# A minibinder for a Spirochaetota phosphoribosyltransferase domain

Our target is a phosphoribosyltransferase domain-containing protein from unclassified Spirochaetota.

Target sequence: MNNLNISYEMYVELCHELLGRVGSARNEYKAILCPLRGGFFLSYFMSVHLDLPISYIEISSYAGKEQRRFQIGIRPELVDGKFLLCDDIFDSGNTIRQIHSMYPHVQFDTICLVSKIKDAGVTYGFLAEKDQWVDFWWEVM

Starting binder: MSKSKYKEIFDIMKEAFKLLQQLFDELMEKIEENPDLTEEEIQELYEDFSKKVNKVMAAAFKKIEKIEKQ

Every structure and binding effect you will meet here is a computed estimate, still to be confirmed by experiment.

## Along the two helices

On the matter of p.Tyr46Ala with p.Asn54Trp, predicted binding is essentially unaffected. Both sit on the binder's second helix. Residue 46 trades the target's Gly73 for Ile72, and the new tryptophan reaches target Ile74, while the whole binder shifts. Gains may be offsetting losses. Our template, meaning the best design so far, remains the starting sequence.

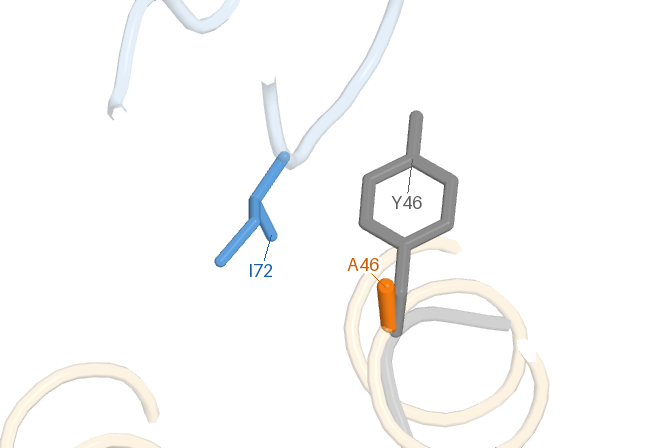
Here is p.Tyr46Ala by target Ile72, with the old binder laid onto the new pose, the old side chain gray, the new one orange and target residues blue. Only one of the repeated predictions is pictured each time, with dashes for its possible hydrogen bonds; a bond that most other predictions lack is treated as absent in the text.

With p.Tyr6Trp and p.Phe17Met, both on the first helix, the modelled complex seems about as tightly bound. Trp6 still rests on the target's Tyr8, but loses the hydrogen bond to its backbone and the contact with Glu9. Met17 keeps target Phe41 and Trp138 and lets go of Phe40. Large, mostly nonpolar substitutes appear tolerable here, but we keep neither.

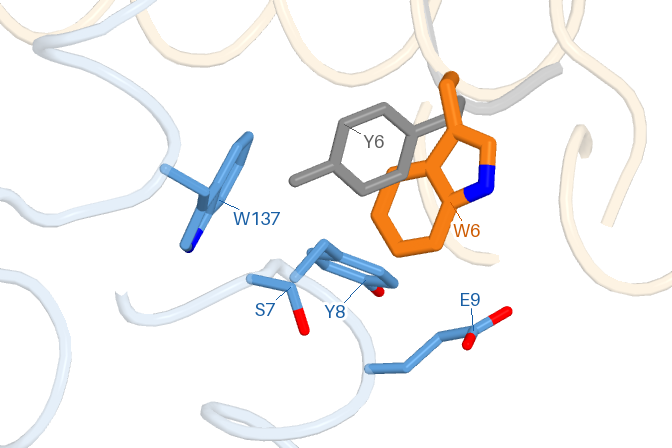
We see p.Tyr6Trp with target Ser7, Tyr8, Glu9 and Trp137.

Note on p.Leu27Ile with p.Glu39Ala: predicted binding stays put. Neither original side chain holds a steady contact with the target, and afterwards Ile27 merely grazes target Ile72 while Ala39 stays clear. The pose moves, but these positions probably have little to lose. The template stands.

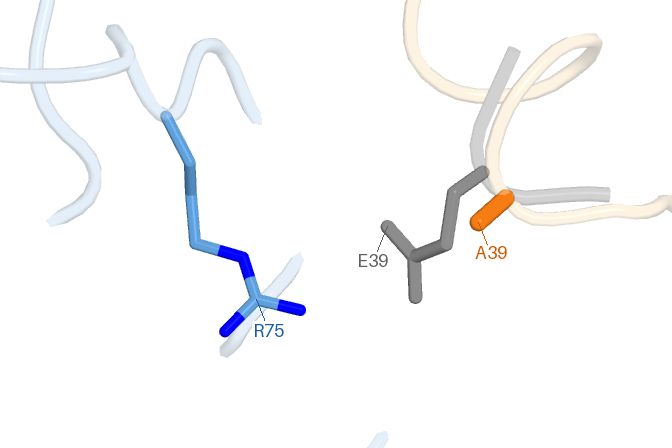
This is p.Glu39Ala, with target Arg75.

Our model suggests that p.Phe17Ala with p.Glu68Asn hinders recognition of the target. In the template, Phe17 lies against the target's Phe40, Phe41 and Trp138, and Glu68, on the second helix, hydrogen-bonds to target Tyr8. The mutant cannot be placed reliably, so we drop it. Alanine may be too small for a site that accepts methionine, though shortening residue 68 could equally be responsible.

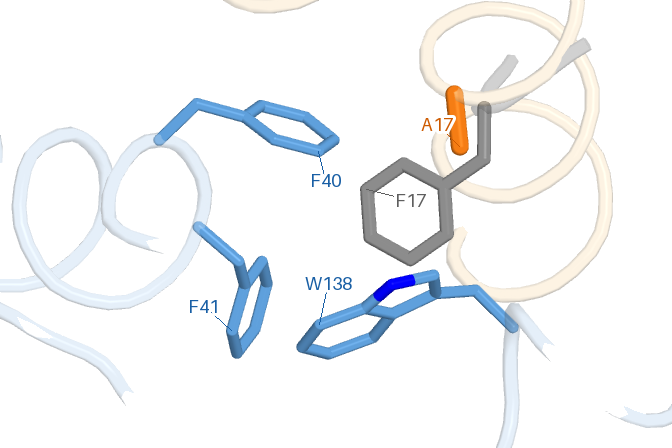
Here p.Phe17Ala appears with target Phe40, Phe41 and Trp138.

## Around the target's Arg37, Tyr44 and Tyr8

The p.Gln21Asp, p.Met57Gly variant is predicted to bind the target better. On the first helix, Gln21's hydrogen bond to target Arg37 becomes a salt bridge, a natural pairing for aspartate. On the second, Met57 lies against target Phe41 and Tyr44, whereas glycine only brushes Phe40 and Tyr44. The binder resettles, bringing its Met13 onto target Trp138 and its Ile31 onto Ile72. Charge pairing, extra room or both may help. This becomes our template.

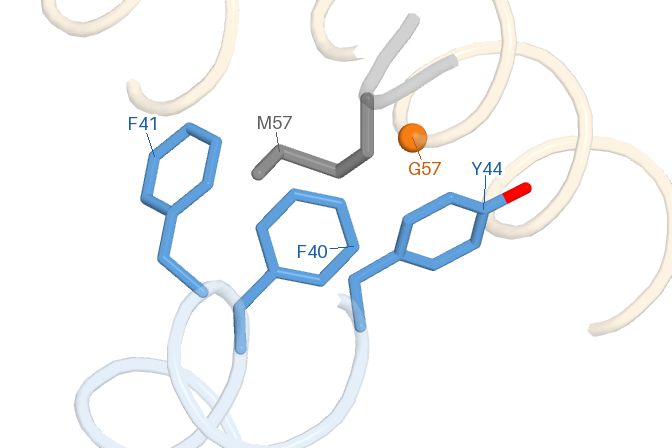
We see p.Met57Gly beside target Phe40, Phe41 and Tyr44.

On the matter of p.Tyr6Arg with p.Glu68Phe, predicted binding suffers. The template's Tyr6 and Glu68 both touch the target's Tyr8, and Tyr6 also meets Trp137. The mutant has no dependable pose. It puts a charge where an aromatic ring was and removes a hydrogen-bond acceptor, and either could be costly. We leave it behind.

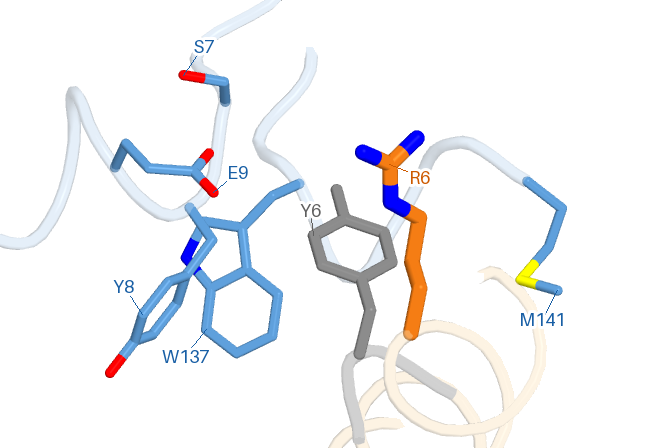
This is p.Tyr6Arg among target Ser7, Tyr8, Glu9, Trp137 and Met141.

With p.Ile9Ala and p.Gly57Met, the modelled complex seems more loosely bound. Ile9, on the first helix, covers the target's Tyr8 and Trp137; alanine hardly reaches Trp137. The restored methionine settles against target Phe40 and Tyr44, and other contacts appear too, so more contact need not mean a better design. The result fits a preference for a small residue 57, but lost packing at 9 could also explain it. We retain Ile9 and Gly57.

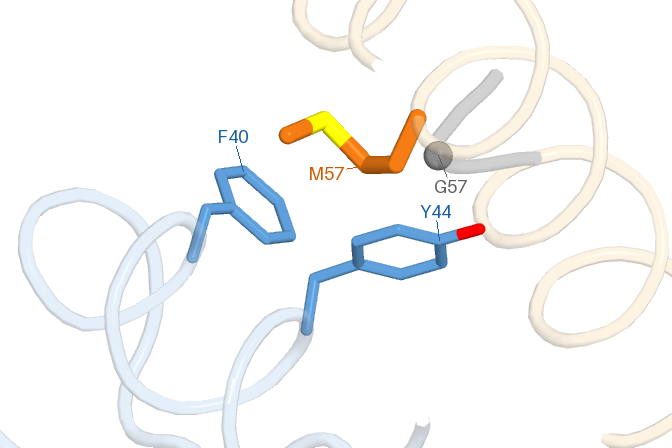
Here is p.Gly57Met with target Phe40 and Tyr44.

Note on p.Met13Gln with p.Phe61Pro: predicted binding goes down sharply, and no convincing pose remains. The binder's Met13 nestles among target Phe41, Trp137 and Trp138, and its Phe61 meets Tyr44. Glutamine would bring a polar amide into aromatic surroundings, while proline removes a ring and can disrupt the second helix. We cannot separate those effects, and we take neither change.

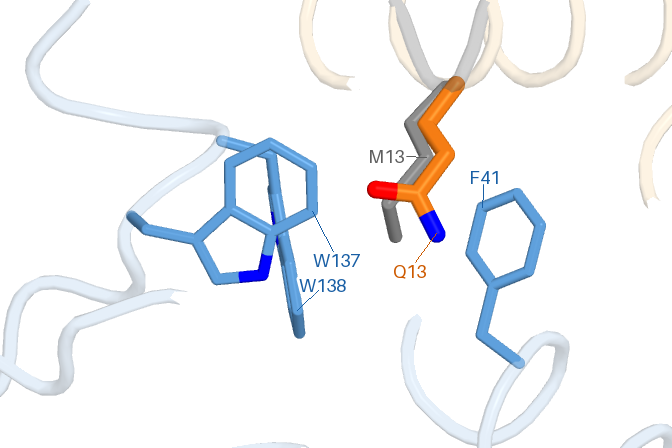
We see p.Met13Gln laid onto the earlier design's pose, with target Phe41, Trp137 and Trp138.

Our model suggests that p.Glu32Asp with p.Val53Pro hinders recognition of the target. Residue 32, late in the first helix, keeps its salt bridge to target Arg69 and now touches Lys65. Pro53 retains the target's Tyr56 but loses valine's contact with Phe40, and the binder's Phe49 comes away from target Leu36. A proline in mid-helix is the natural suspect, although it is not tested alone. The template stays.

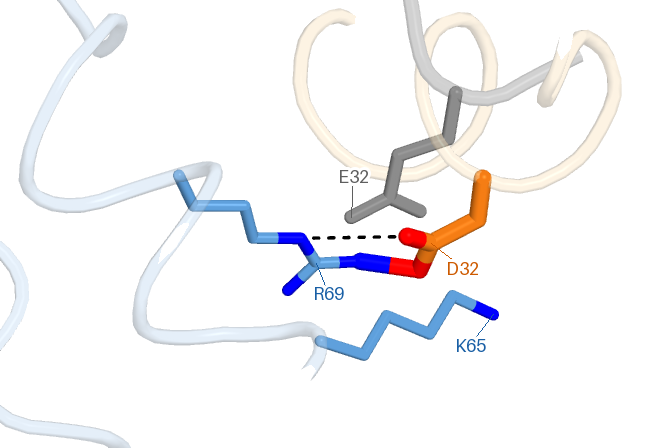
This is p.Glu32Asp with target Lys65 and Arg69.

## Facing the target's tryptophan pair

The p.Phe10Ile variant is predicted to bind the target far better, and here we can credit a single change. Phe10, on the first helix, touches target Trp137, Trp138 and Met141; isoleucine keeps just the tryptophans. The binder's Phe17 also switches from target Phe41 to Phe40. The contacts alone don't explain so large a gain, but the ring may be too bulky for this spot. Ile10 enters the template.

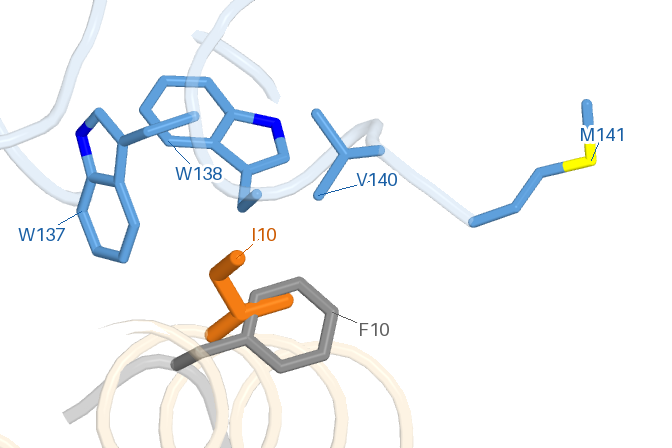
Here p.Phe10Ile is drawn with target Trp137, Trp138, Val140 and Met141.

On the matter of p.Met13Ile with p.Gln43Leu, predicted binding suffers badly, and the mutant finds no reliable placement. Gln43, on the second helix, scarcely touches target Glu77, while Met13 engages Phe41 and both tryptophans, so suspicion falls on residue 13. Isoleucine is nonpolar too, but shorter and branched near the backbone, so the site may need methionine's reach and flexibility. Both changes are dropped.

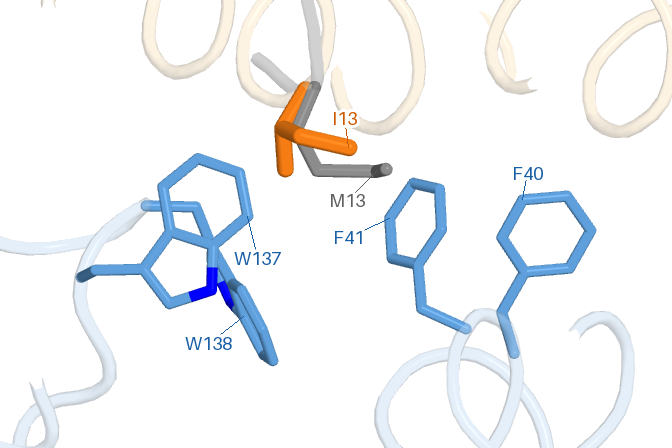
We see p.Met13Ile with target Phe40, Phe41, Trp137 and Trp138.

With p.Ile10Ala and p.Ile42Lys, the modelled complex seems more tightly bound. Even alanine touches both target tryptophans, and the binder's Lys14 now lies on Trp138 and hydrogen-bonds to the backbone of target Met141. A smaller residue 10 plausibly lets the helix settle closer. Residue 42, on the second helix, has no steady target contact either way, though lysine could help indirectly. We carry both forward.

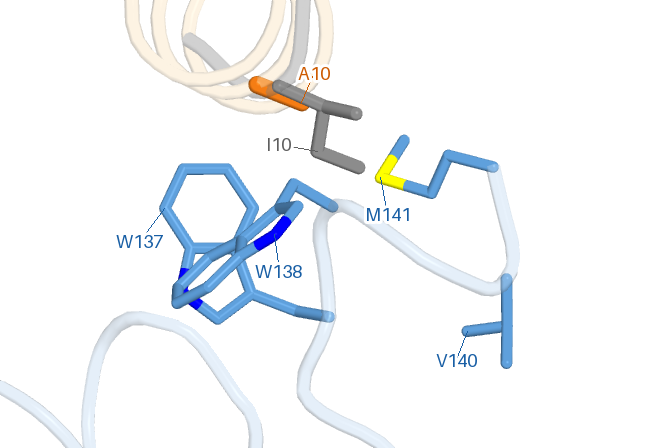
This is p.Ile10Ala with target Trp137, Trp138, Val140 and Met141.

## The target's Ile72 loop and the aromatic surfaces

Note on p.Phe24Val with p.Met28Lys: predicted binding goes up. Both are on the first helix. Valine keeps the target's Ile74 but gives up phenylalanine's contact with Glu58. Where Met28 simply touches target Ile72, lysine also lies along Phe70, hydrogen-bonds to the Ile72 backbone and forms a salt bridge with Glu58. Perhaps valine clears the way, and these gains outweigh the positive charge of nearby target Arg68. The pair joins the template.

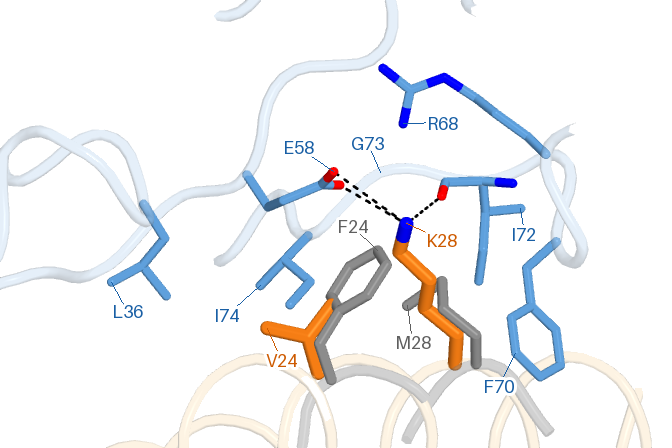
Here are p.Met28Lys and p.Phe24Val with target Leu36, Glu58, Arg68, Phe70, Ile72, Gly73 and Ile74.

Our model suggests that p.Val53Phe with p.Ala60Leu has little effect on recognition of the target. On the second helix, Phe53 keeps target Tyr56 and swaps Phe40 for Leu36, while Leu60 reaches Phe41, which alanine does not. This face apparently accepts extra nonpolar bulk without rewarding it, so we keep the template.

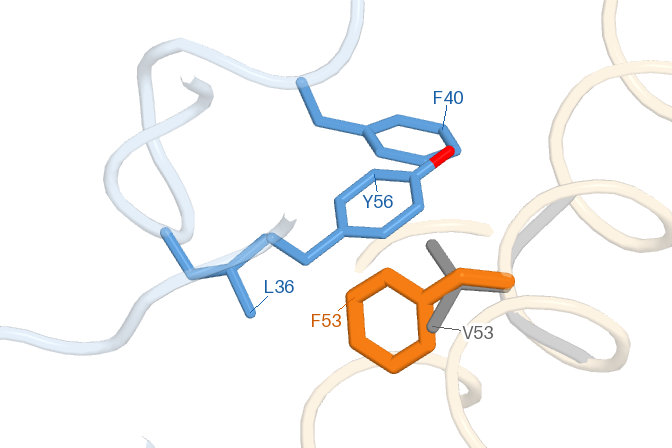
We see p.Val53Phe with target Leu36, Phe40 and Tyr56.

The p.Leu27Val, p.Lys55Glu variant is predicted to bind the target about as well. Leu27 by now touches target Ile74, and the shorter valine does too. Residue 55, on the second helix, has no steady target contact with either charge, which probably explains why the reversal is tolerated. Neither change is adopted.

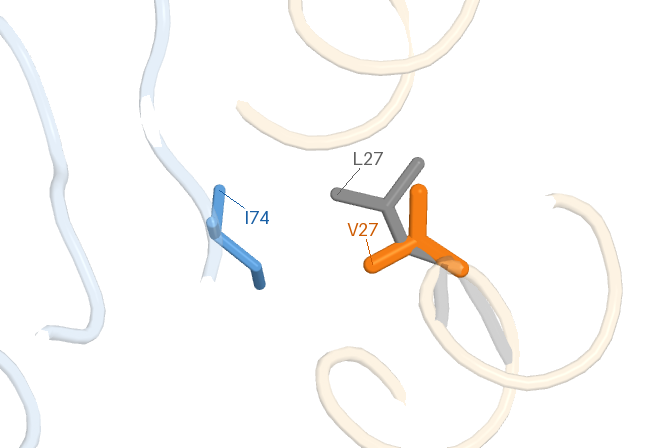
This is p.Leu27Val beside target Ile74.

On the matter of p.Ile9Phe with p.Ile64Leu, predicted binding is largely unaffected. Phe9 covers the target's Tyr8 and Trp137, just as isoleucine does. On the second helix, Ile64 only skims Tyr8, whereas leucine engages Tyr8, Phe41 and Trp137. Losses elsewhere, including binder Ala10's contact with target Met141, may cancel that gain. We stay with the template.

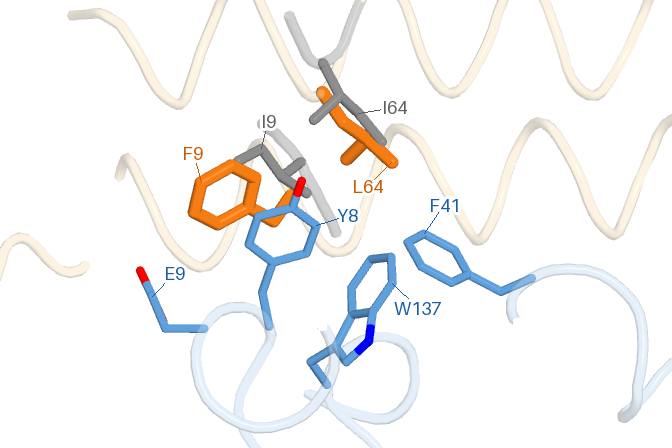
Here p.Ile9Phe and p.Ile64Leu appear with target Tyr8, Glu9, Phe41 and Trp137.

With p.Val24Phe and p.Lys28Leu, the modelled complex seems more loosely bound. Phenylalanine returns to the target's Glu58. Leucine touches target Arg69, Ile72 and Gly73, but can make neither lysine's salt bridge nor its hydrogen bond, and the binder's Glu29 and Ile31 lose their hold on the loop. This supports keeping Val24 and Lys28 together, as we do, without telling us which matters more.

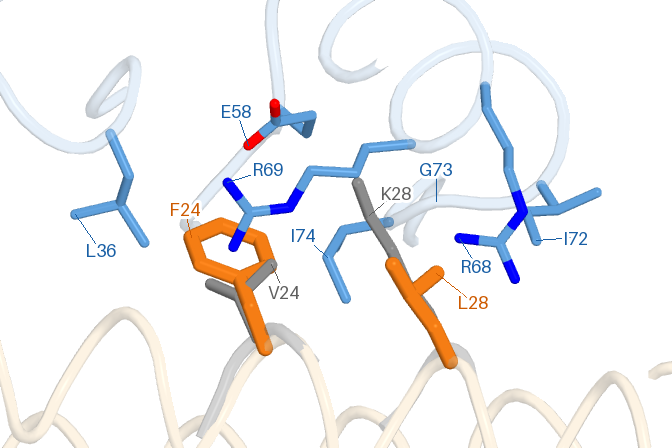
We see p.Lys28Leu and p.Val24Phe with target Leu36, Glu58, Arg68, Arg69, Ile72, Gly73 and Ile74.

Note on p.Tyr46Phe with p.Asn54Phe: predicted binding holds steady. Tyr46 lies along target Ile74, Arg75 and Pro76, while phenylalanine only grazes Arg75. Residue 54 exchanges its hydrogen bond to target Tyr56 for packing against Tyr44 and Ile54. New nonpolar contacts may compensate for what is lost, and the template is unchanged.

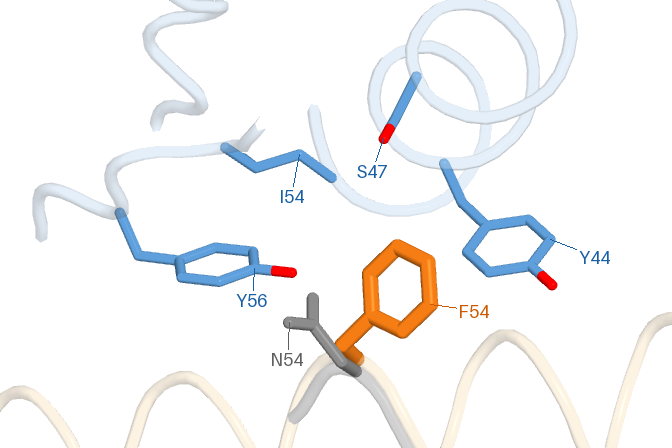
This is p.Asn54Phe with target Tyr44, Ser47, Ile54 and Tyr56.

## What this target wants

Our best design carries p.Phe10Ala, p.Gln21Asp, p.Phe24Val, p.Met28Lys, p.Ile42Lys and p.Met57Gly. It is predicted to bind far better than the starting binder, with a confidently modelled interface.

Final binder: MSKSKYKEIADIMKEAFKLLDQLVDELKEKIEENPDLTEEEKQELYEDFSKKVNKVGAAAFKKIEKIEKQ

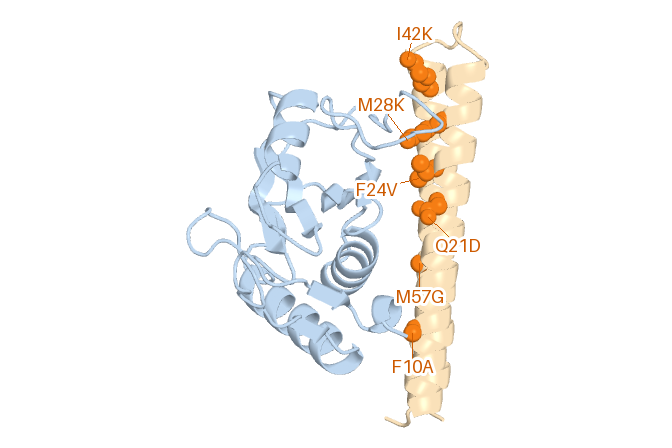
The whole final complex shows the target in pale blue, the binder in pale orange and the side chains that differ from the start as orange spheres.

So what do the predictions favor? Against the target's aromatic patch of Tyr8, Phe41, Trp137 and Trp138, they favor an aromatic at binder position 6, sizeable nonpolar residues at 9 and 17, and methionine at 13. Position 10 does better with something smaller than phenylalanine, the one gain traced to a single change.

Farther along, they favor complementary charges: binder Asp21 for target Arg37, and Lys28 for target Glu58 and the Ile72 backbone. Each arrives alongside a smaller side chain, Gly57 and Val24 respectively, and shares the credit with it.

On the binder's second helix, Phe49 and Val53 cover target Leu36, Phe40 and Tyr56, Phe61 meets Tyr44 and Phe45, and Glu68 hydrogen-bonds to Tyr8. Positions 27, 46, 54 and 55 look permissive, and extra bulk at 53 and 60 brings no clear return.

As for what to avoid, with the caution that these come from paired changes, the predictions argue against proline in the second helix, replacing Met13 or Glu68, arginine at 6, alanine at 9 or 17, and a return to large nonpolar residues at 24, 28 and 57.